# Substitutions in a minibinder against a YfiR family protein

The target is a YfiR family protein from the Bacteroidota/Chlorobiota group.

Target sequence: MTRILSLGLFCFFMSFFQMASGQSNVRNYAHHPVYIYNFCKFTQWPAVKTELKIGVLGNSPLYEGLRRMAATKSTYNLKFIVERYNTPNDIKDCDVLFIPFTSPFDVKDIAQKLIGRNVMIITEDEKHIRDACFNFVVKEGKLMYQVNKQQCDRAKLRVSTKLLSLGIIVD

Starting binder sequence: NMTEEERRELLEAVLRLLEQVQRISDGETDDEELLEELEEEVIAKAREYGISPAEFMMQLRYLDSEERKEVIAKIREILAQ

Structure prediction before any mutation:
Amino acid sequence: MTRILSLGLFCFFMSFFQMASGQSNVRNYAHHPVYIYNFCKFTQWPAVKTELKIGVLGNSPLYEGLRRMAATKSTYNLKFIVERYNTPNDIKDCDVLFIPFTSPFDVKDIAQKLIGRNVMIITEDEKHIRDACFNFVVKEGKLMYQVNKQQCDRAKLRVSTKLLSLGIIVD
Amino acid sequence: NMTEEERRELLEAVLRLLEQVQRISDGETDDEELLEELEEEVIAKAREYGISPAEFMMQLRYLDSEERKEVIAKIREILAQ
């Protein structure tokens, strides 16, 4: 008896029985939009949000992945808006800022300029975690993240205990 | 590899979790404490079976309402065999 599985169920089972795969020197961004969606969903901004603006600083393959996530996961209760900024001076009012590892800009300087703006800063280079809320890492071939509780608190973002327990807490 | 019994137990834990997420989403309950307990059960079983809890939970909580209903229905069908 052949069973027809929906795309969602197929993806679920593939994650379940993931075969060993080689690490690539090129970053694989297939799963990052899923994580960023959950970072947003399980973090509280000081004011109730019906829109969340996600900025991408510079060029990254993640920009298109985030746009696709916004198109498929936005609802009338919460809409995701994804924008790309070429330089730090182009950063508008955003609620989330992703800074790719290829960025030539000083992340600490950016974080200081964003003080008081309640911005979730997301990076992907361990040297930047002290200035970010979340930082993507790969551990044993699996996508993981570090979470800096102090930086979240400075941004006045309340991160759920679930995000803390699933991540790697750093100070 | 998981045995058939281990796979069945994980699917049962996932089913309970997704049903509670759906009930909260539908406004049928606000029992977040039960939700947390069910999440911990899934996390514990994922860890026991060598599945990344972070990757697994991120995928489960990425499902929208319609996708979640489809997954629930498929899991129930599998468990009924």

All structures and binding outcomes here are computational predictions, and none has been measured.

## Step 1: L to I at position 63

With L to I introduced at position 63, predicted affinity falls sharply. The binder's L63, in the loop after helix 3, only grazes target K73. I63 packs against target L9, but the binder shifts, and its D64 and E67 lose their salt bridges to K73. Branching next to the backbone may distort this loop. L63 stays.

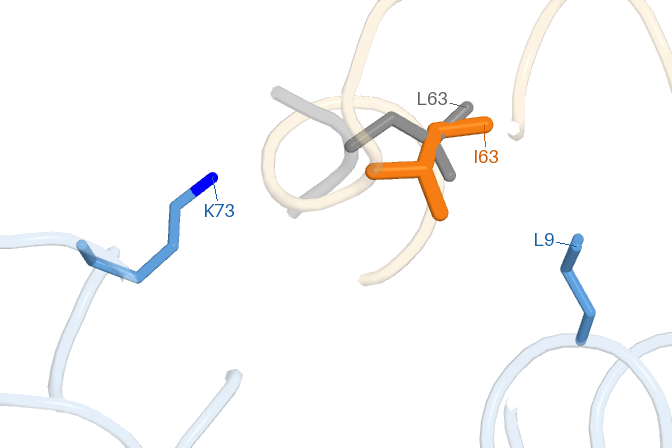
L to I at binder position 63 near target L9 and K73, with the old side chain gray, the new one orange and target residues blue. Dashes in these pictures mark polar contacts in a single prediction; some don't hold up in repeat predictions, and the text doesn't count them.

## Step 2: V to A at position 14

By the model's reckoning, V to A at position 14 makes a stronger binder than the starting design. In helix 1, V14 rests against target F12, whereas A14 has no lasting target contact. Meanwhile, binder R61 gains a backbone hydrogen bond to target K41. The smaller, helix-friendly side chain may let the binder settle more closely. A14 is carried forward.

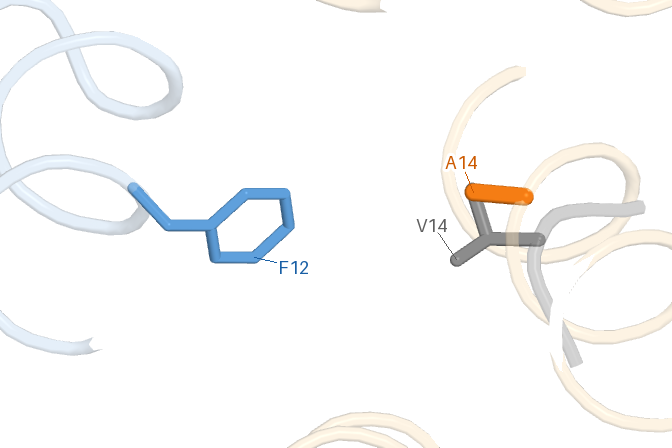
V to A at binder position 14, with target F12.

## Step 3: A to V at position 54

If A to V is made at position 54, binding is likely to be comparable to that of the best design so far. This helix 3 residue goes from brushing target Y35 and L166 to packing against both and Y145. However, backbone hydrogen bonds from binder G50 to target K142 and binder E55 to target Y35 disappear, perhaps offsetting the added hydrophobic contact. A54 stays.

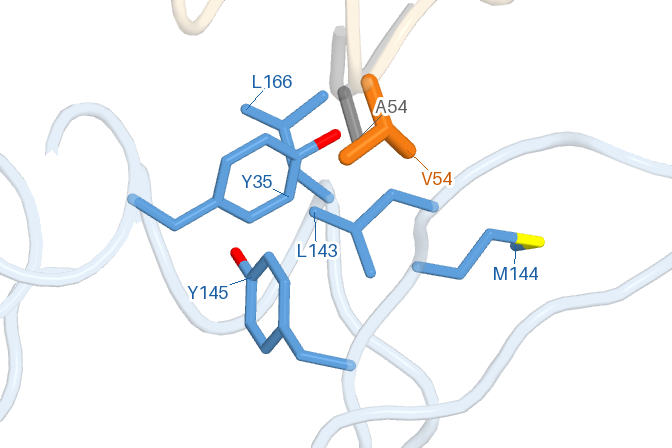
A to V at binder position 54, with target Y35, Y145 and L166.

## Step 4: R to V at position 61

As I read the prediction, R to V at position 61 is a loss for binding. V61, in helix 3, keeps the backbone hydrogen bond to target K41 and the packing on F42, and removes a positive charge near target K41 and K162. But binder Y62 loses contact with target M69. Valine's short, branched shape probably costs more than the charge relief returns. R61 stays.

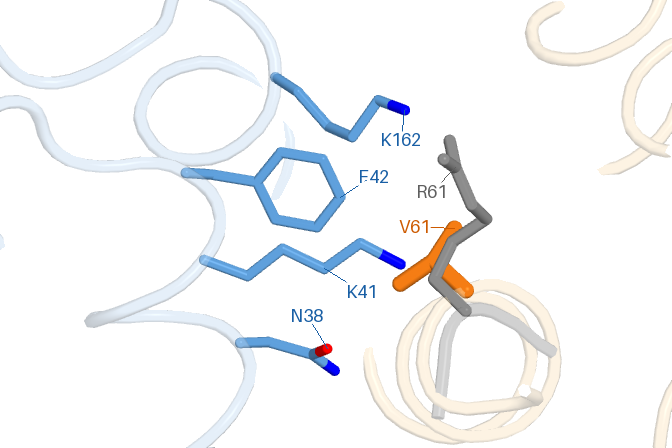
R to V at binder position 61, with target K41, F42 and K162.

## Step 5: E to P at position 55

With E to P at position 55, computed affinity drops steeply. E55, early in helix 3, lies against target K142 and hydrogen-bonds to the backbone of target L143, while its own backbone bonds to target Y35. P55 makes only glancing contacts, and the binder moves. Proline's short, rigid ring probably cannot supply the reach or backbone geometry needed here. It is dropped.

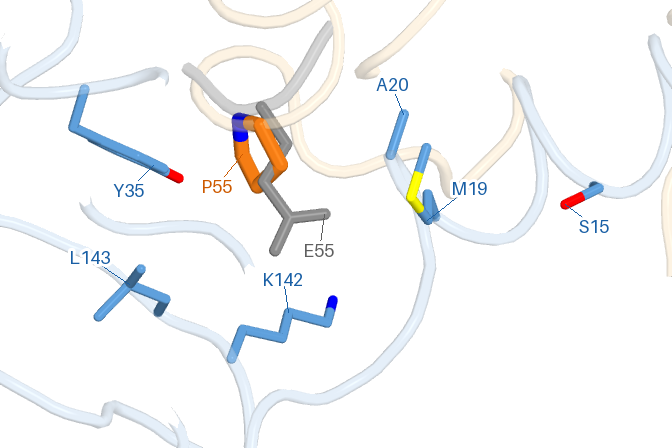
E to P at binder position 55, with target Y35, K142 and L143.

## Step 6: I to M at position 78

The model rates I to M at position 78 as equal in binding to the best design so far. Neither side chain holds a steady target contact in this comparison, so exchanging hydrophobic residues late in helix 4 plausibly matters little. I78 stays.

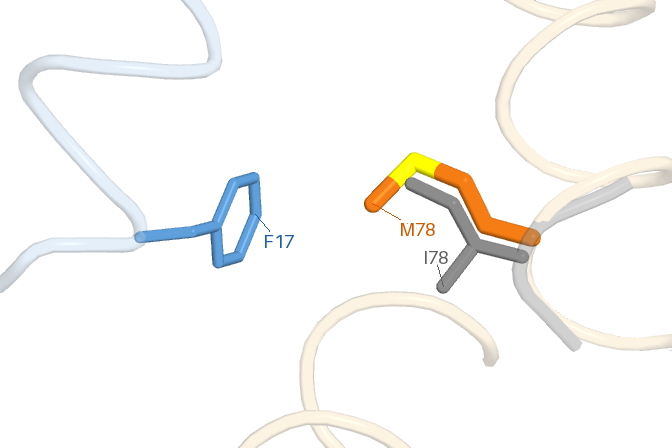
I to M at binder position 78, with target F17.

## Step 7: E to H at position 39

If E to H is made at position 39, binding is expected to be similar. In helix 2, E39 both packs against target K162 and forms a salt bridge with it. H39 keeps only the packing, which suggests that the charge pair contributes little. E39 stays.

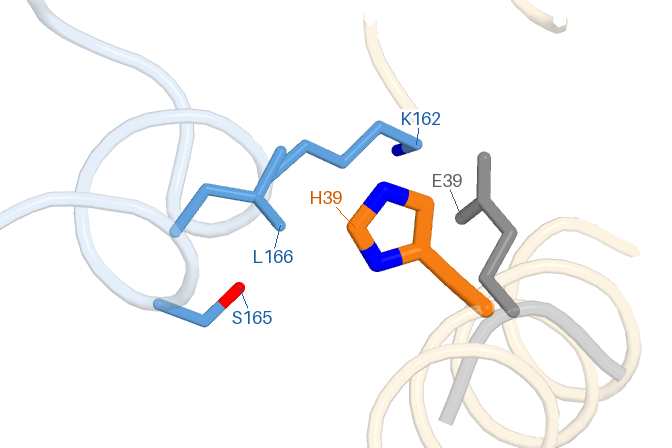
E to H at binder position 39, with target K162, S165 and L166.

## Step 8: E to A at position 70

I read E to A at position 70 as a non-event for predicted binding. Here E70, in helix 4, forms a salt bridge with target R3, while A70 merely skims target L9. Binder I51 and F56 gain contact with target M19. Either that compensates or the bridge is worth little. E70 stays.

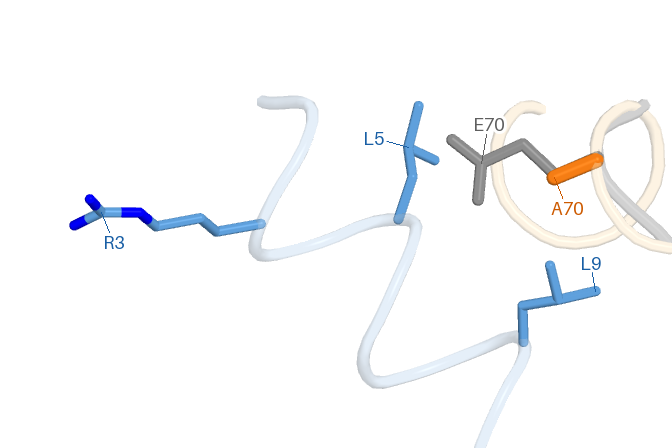
E to A at binder position 70, with target R3, L5 and L9.

## Step 9: R to Y at position 61

With R to Y introduced at position 61, predicted affinity rises. Y61 preserves the backbone hydrogen bond to target K41 and the packing on F42, without a positive charge beside target K41 and K162. Binder M2 also picks up contact with target F16. Valine removed the charge too and fared worse, so the likely advantage is neutrality combined with a large ring suited to F42. Y61 is carried forward alongside A14.

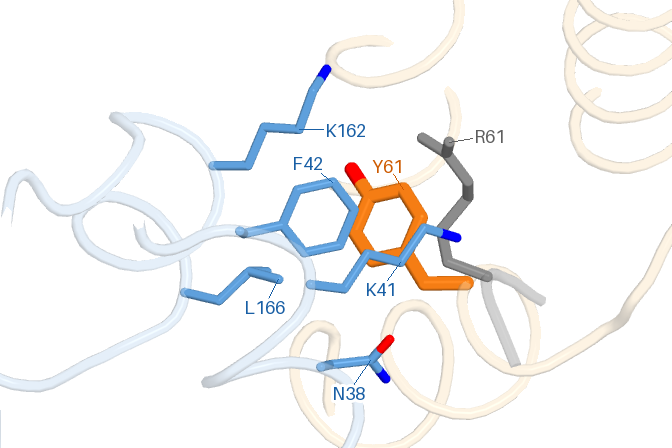
R to Y at binder position 61, with target K41, F42 and K162.

## Step 10: E to M at position 55

By the model's estimate, E to M at position 55 binds as well as the best design so far. M55 gives up the hydrogen bond to target L143 but keeps the packing on K142, adds H31 and makes a backbone hydrogen bond to Y35. Taken with the proline result, this suggests that a long, flexible residue matters more than a negative charge. E55 stays.

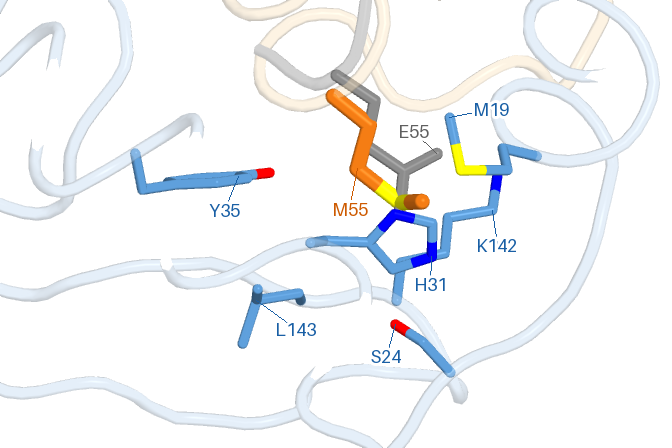
E to M at binder position 55, with target H31, Y35, K142 and L143.

## Step 11: Y to W at position 61

If Y to W is made at position 61, binding is likely to be much the same. W61 retains the contacts with target K41 and F42 and extends to K162 and L166. The wider reach brings no predicted gain, so tyrosine may already provide enough aromatic surface. Y61 stays.

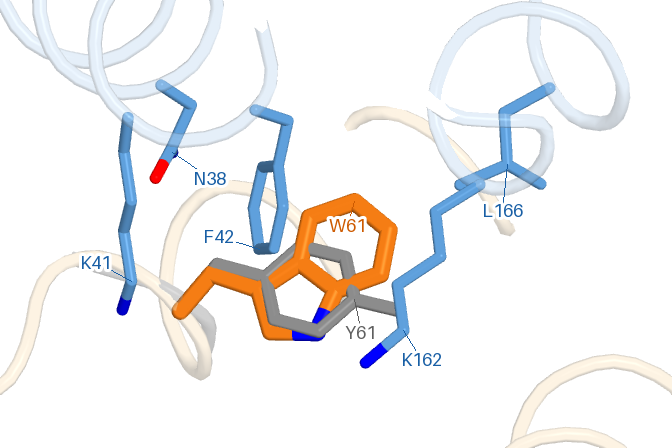
Y to W at binder position 61, with target K41, F42, K162 and L166.

## Step 12: M to K at position 58

To my eye, M to K at position 58 is a severe loss for predicted binding. M58, in the middle of helix 3, nestles against target Y35, N38 and Y145, with a backbone hydrogen bond to N38. The K58 variant cannot be placed reliably on the target, so its contacts are unknown. Burying a charge in this largely aromatic site is probably too costly. M58 stays.

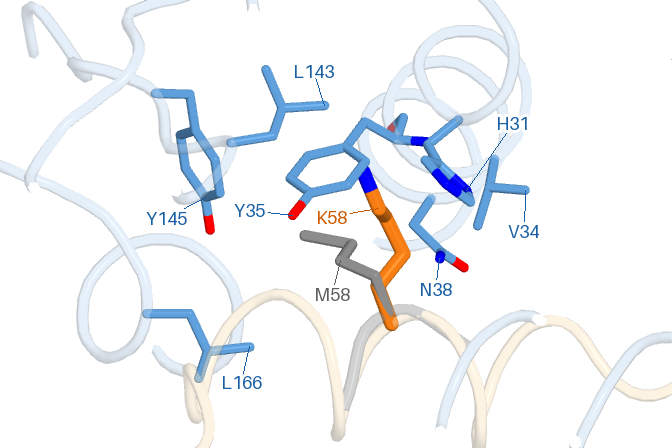
M to K at binder position 58, laid onto the earlier design's pose, with target Y35, N38 and Y145.

## Step 13: E to N at position 67

With E to N at position 67, modelled affinity holds steady. E67, in helix 4, forms a salt bridge with target K73, while the shorter, neutral N67 just brushes target G8. This charge pair also appears dispensable, perhaps because water competes for it. E67 stays.

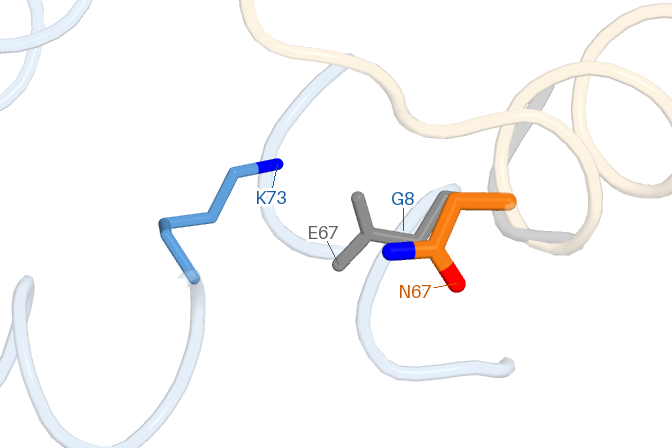
E to N at binder position 67, with target G8 and K73.

## Step 14: L to E at position 63

In the model, L to E at position 63 gives a weaker binder than the best design so far. Like leucine, E63 scarcely meets the target, grazing L9, K41 and K73 without a salt bridge. Binder M2 loses contact with target F16. Since isoleucine also fares poorly, leucine's shape and hydrophobicity may both support the binder's loop. L63 stays.

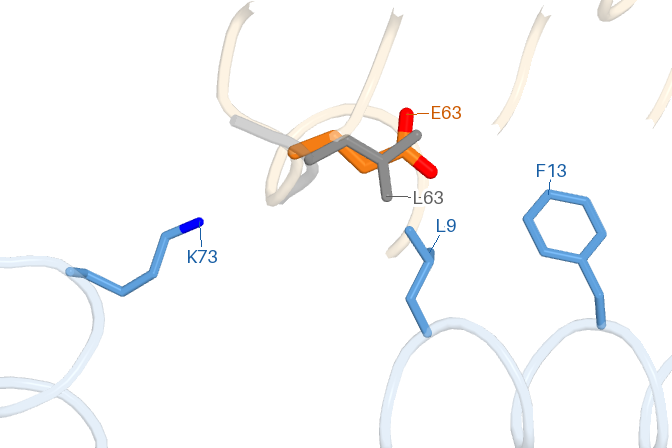
L to E at binder position 63, with target L9, F13 and K73.

## Step 15: Y to Q at position 62

If Y to Q is made at position 62, binding is expected to be poorer. Y62, at the end of helix 3, packs against target V34, Y37, M69 and K73. Q62 keeps V34, Y37 and the backbone hydrogen bond to K73, and adds a side-chain bond to K73, but loses the packing on M69 and K73. The polar gain apparently cannot replace the ring's broad surface. Y62 stays.

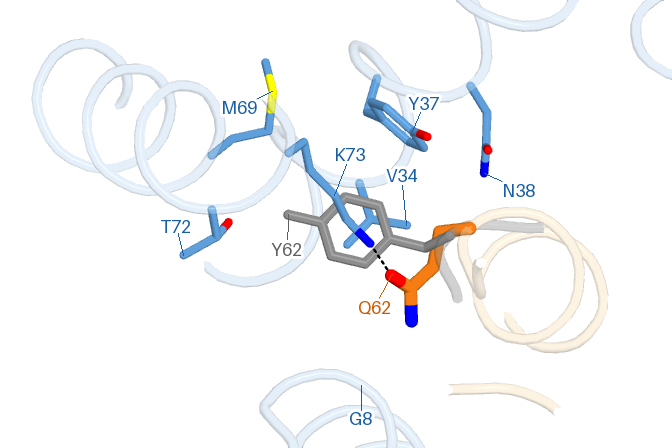
Y to Q at binder position 62, with target V34, Y37, M69 and K73.

## Step 16: Q to M at position 59

The way I see it, Q to M at position 59 leaves predicted binding unchanged. In helix 3, Q59 touches and hydrogen-bonds to target S15. M59 instead packs against target F12, H31 and V34, in what looks like an even trade of polar for hydrophobic contact. Q59 stays.

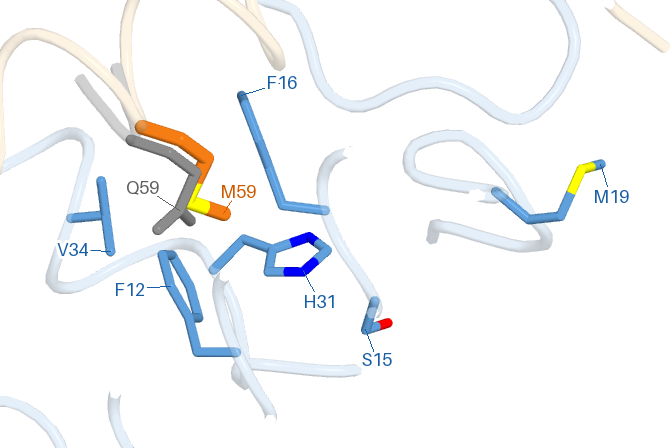
Q to M at binder position 59, with target F12, S15, H31 and V34.

## Step 17: E to D at position 70

With E to D introduced at position 70, computed affinity stays level. E70 now hydrogen-bonds to target S6, whereas the shorter D70 barely reaches target S6 and L9. As with alanine, losing the polar contact seems to cost little. E70 stays.

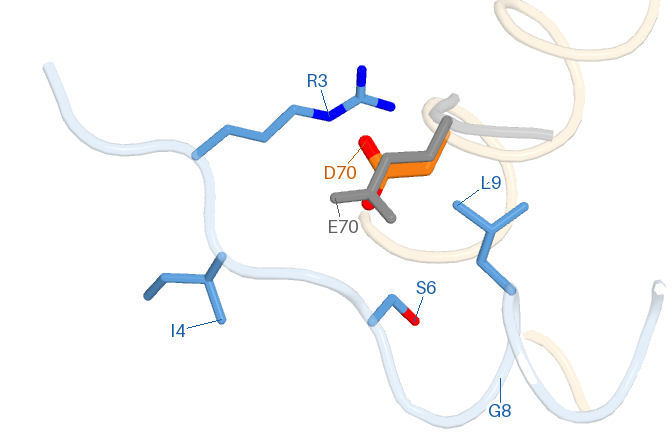
E to D at binder position 70, with target R3, S6 and L9.

## The final design

The best design overall carries V to A at position 14 and R to Y at position 61. It is predicted to bind far better than the starting design, and its interface is modelled with confidence.

Final binder sequence: NMTEEERRELLEAALRLLEQVQRISDGETDDEELLEELEEEVIAKAREYGISPAEFMMQLYYLDSEERKEVIAKIREILAQ

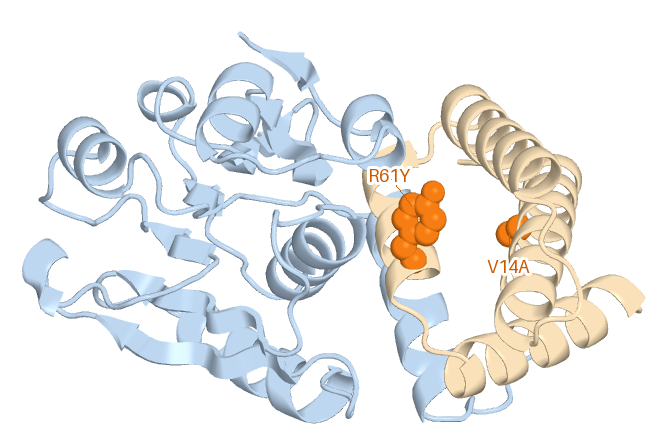
The final complex, with the target pale blue, the binder pale orange and the substituted side chains at positions 14 and 61 as orange spheres.

## What this target wants from a binder

The predictions favor an interface built on the binder's helix 3. They support methionine at position 58 against target Y35, N38 and Y145, and tyrosine at 62 against target V34, Y37, M69 and K73. Position 61 does best with a large, uncharged aromatic, Y or W, beside target F42 and K41. Position 55 accepts a long side chain, E or M, along target K142.

Around this core, the predictions favor a small residue at binder position 14 and leucine at 63. Binder L10, F56, L60 and V71 cover the target's hydrophobic helix at L9, F12 and F16, while binder I43 and M57 meet target L166, although none of these was varied. The polar contacts of binder positions 39, 59, 67 and 70 each appear replaceable, and extra packing at 54 or 61 brings no further predicted benefit.

The predictions argue most strongly against lysine at binder position 58, proline at 55 and isoleucine at 63. They also disfavor glutamate at 63, glutamine at 62, and valine or arginine in place of the aromatic at 61.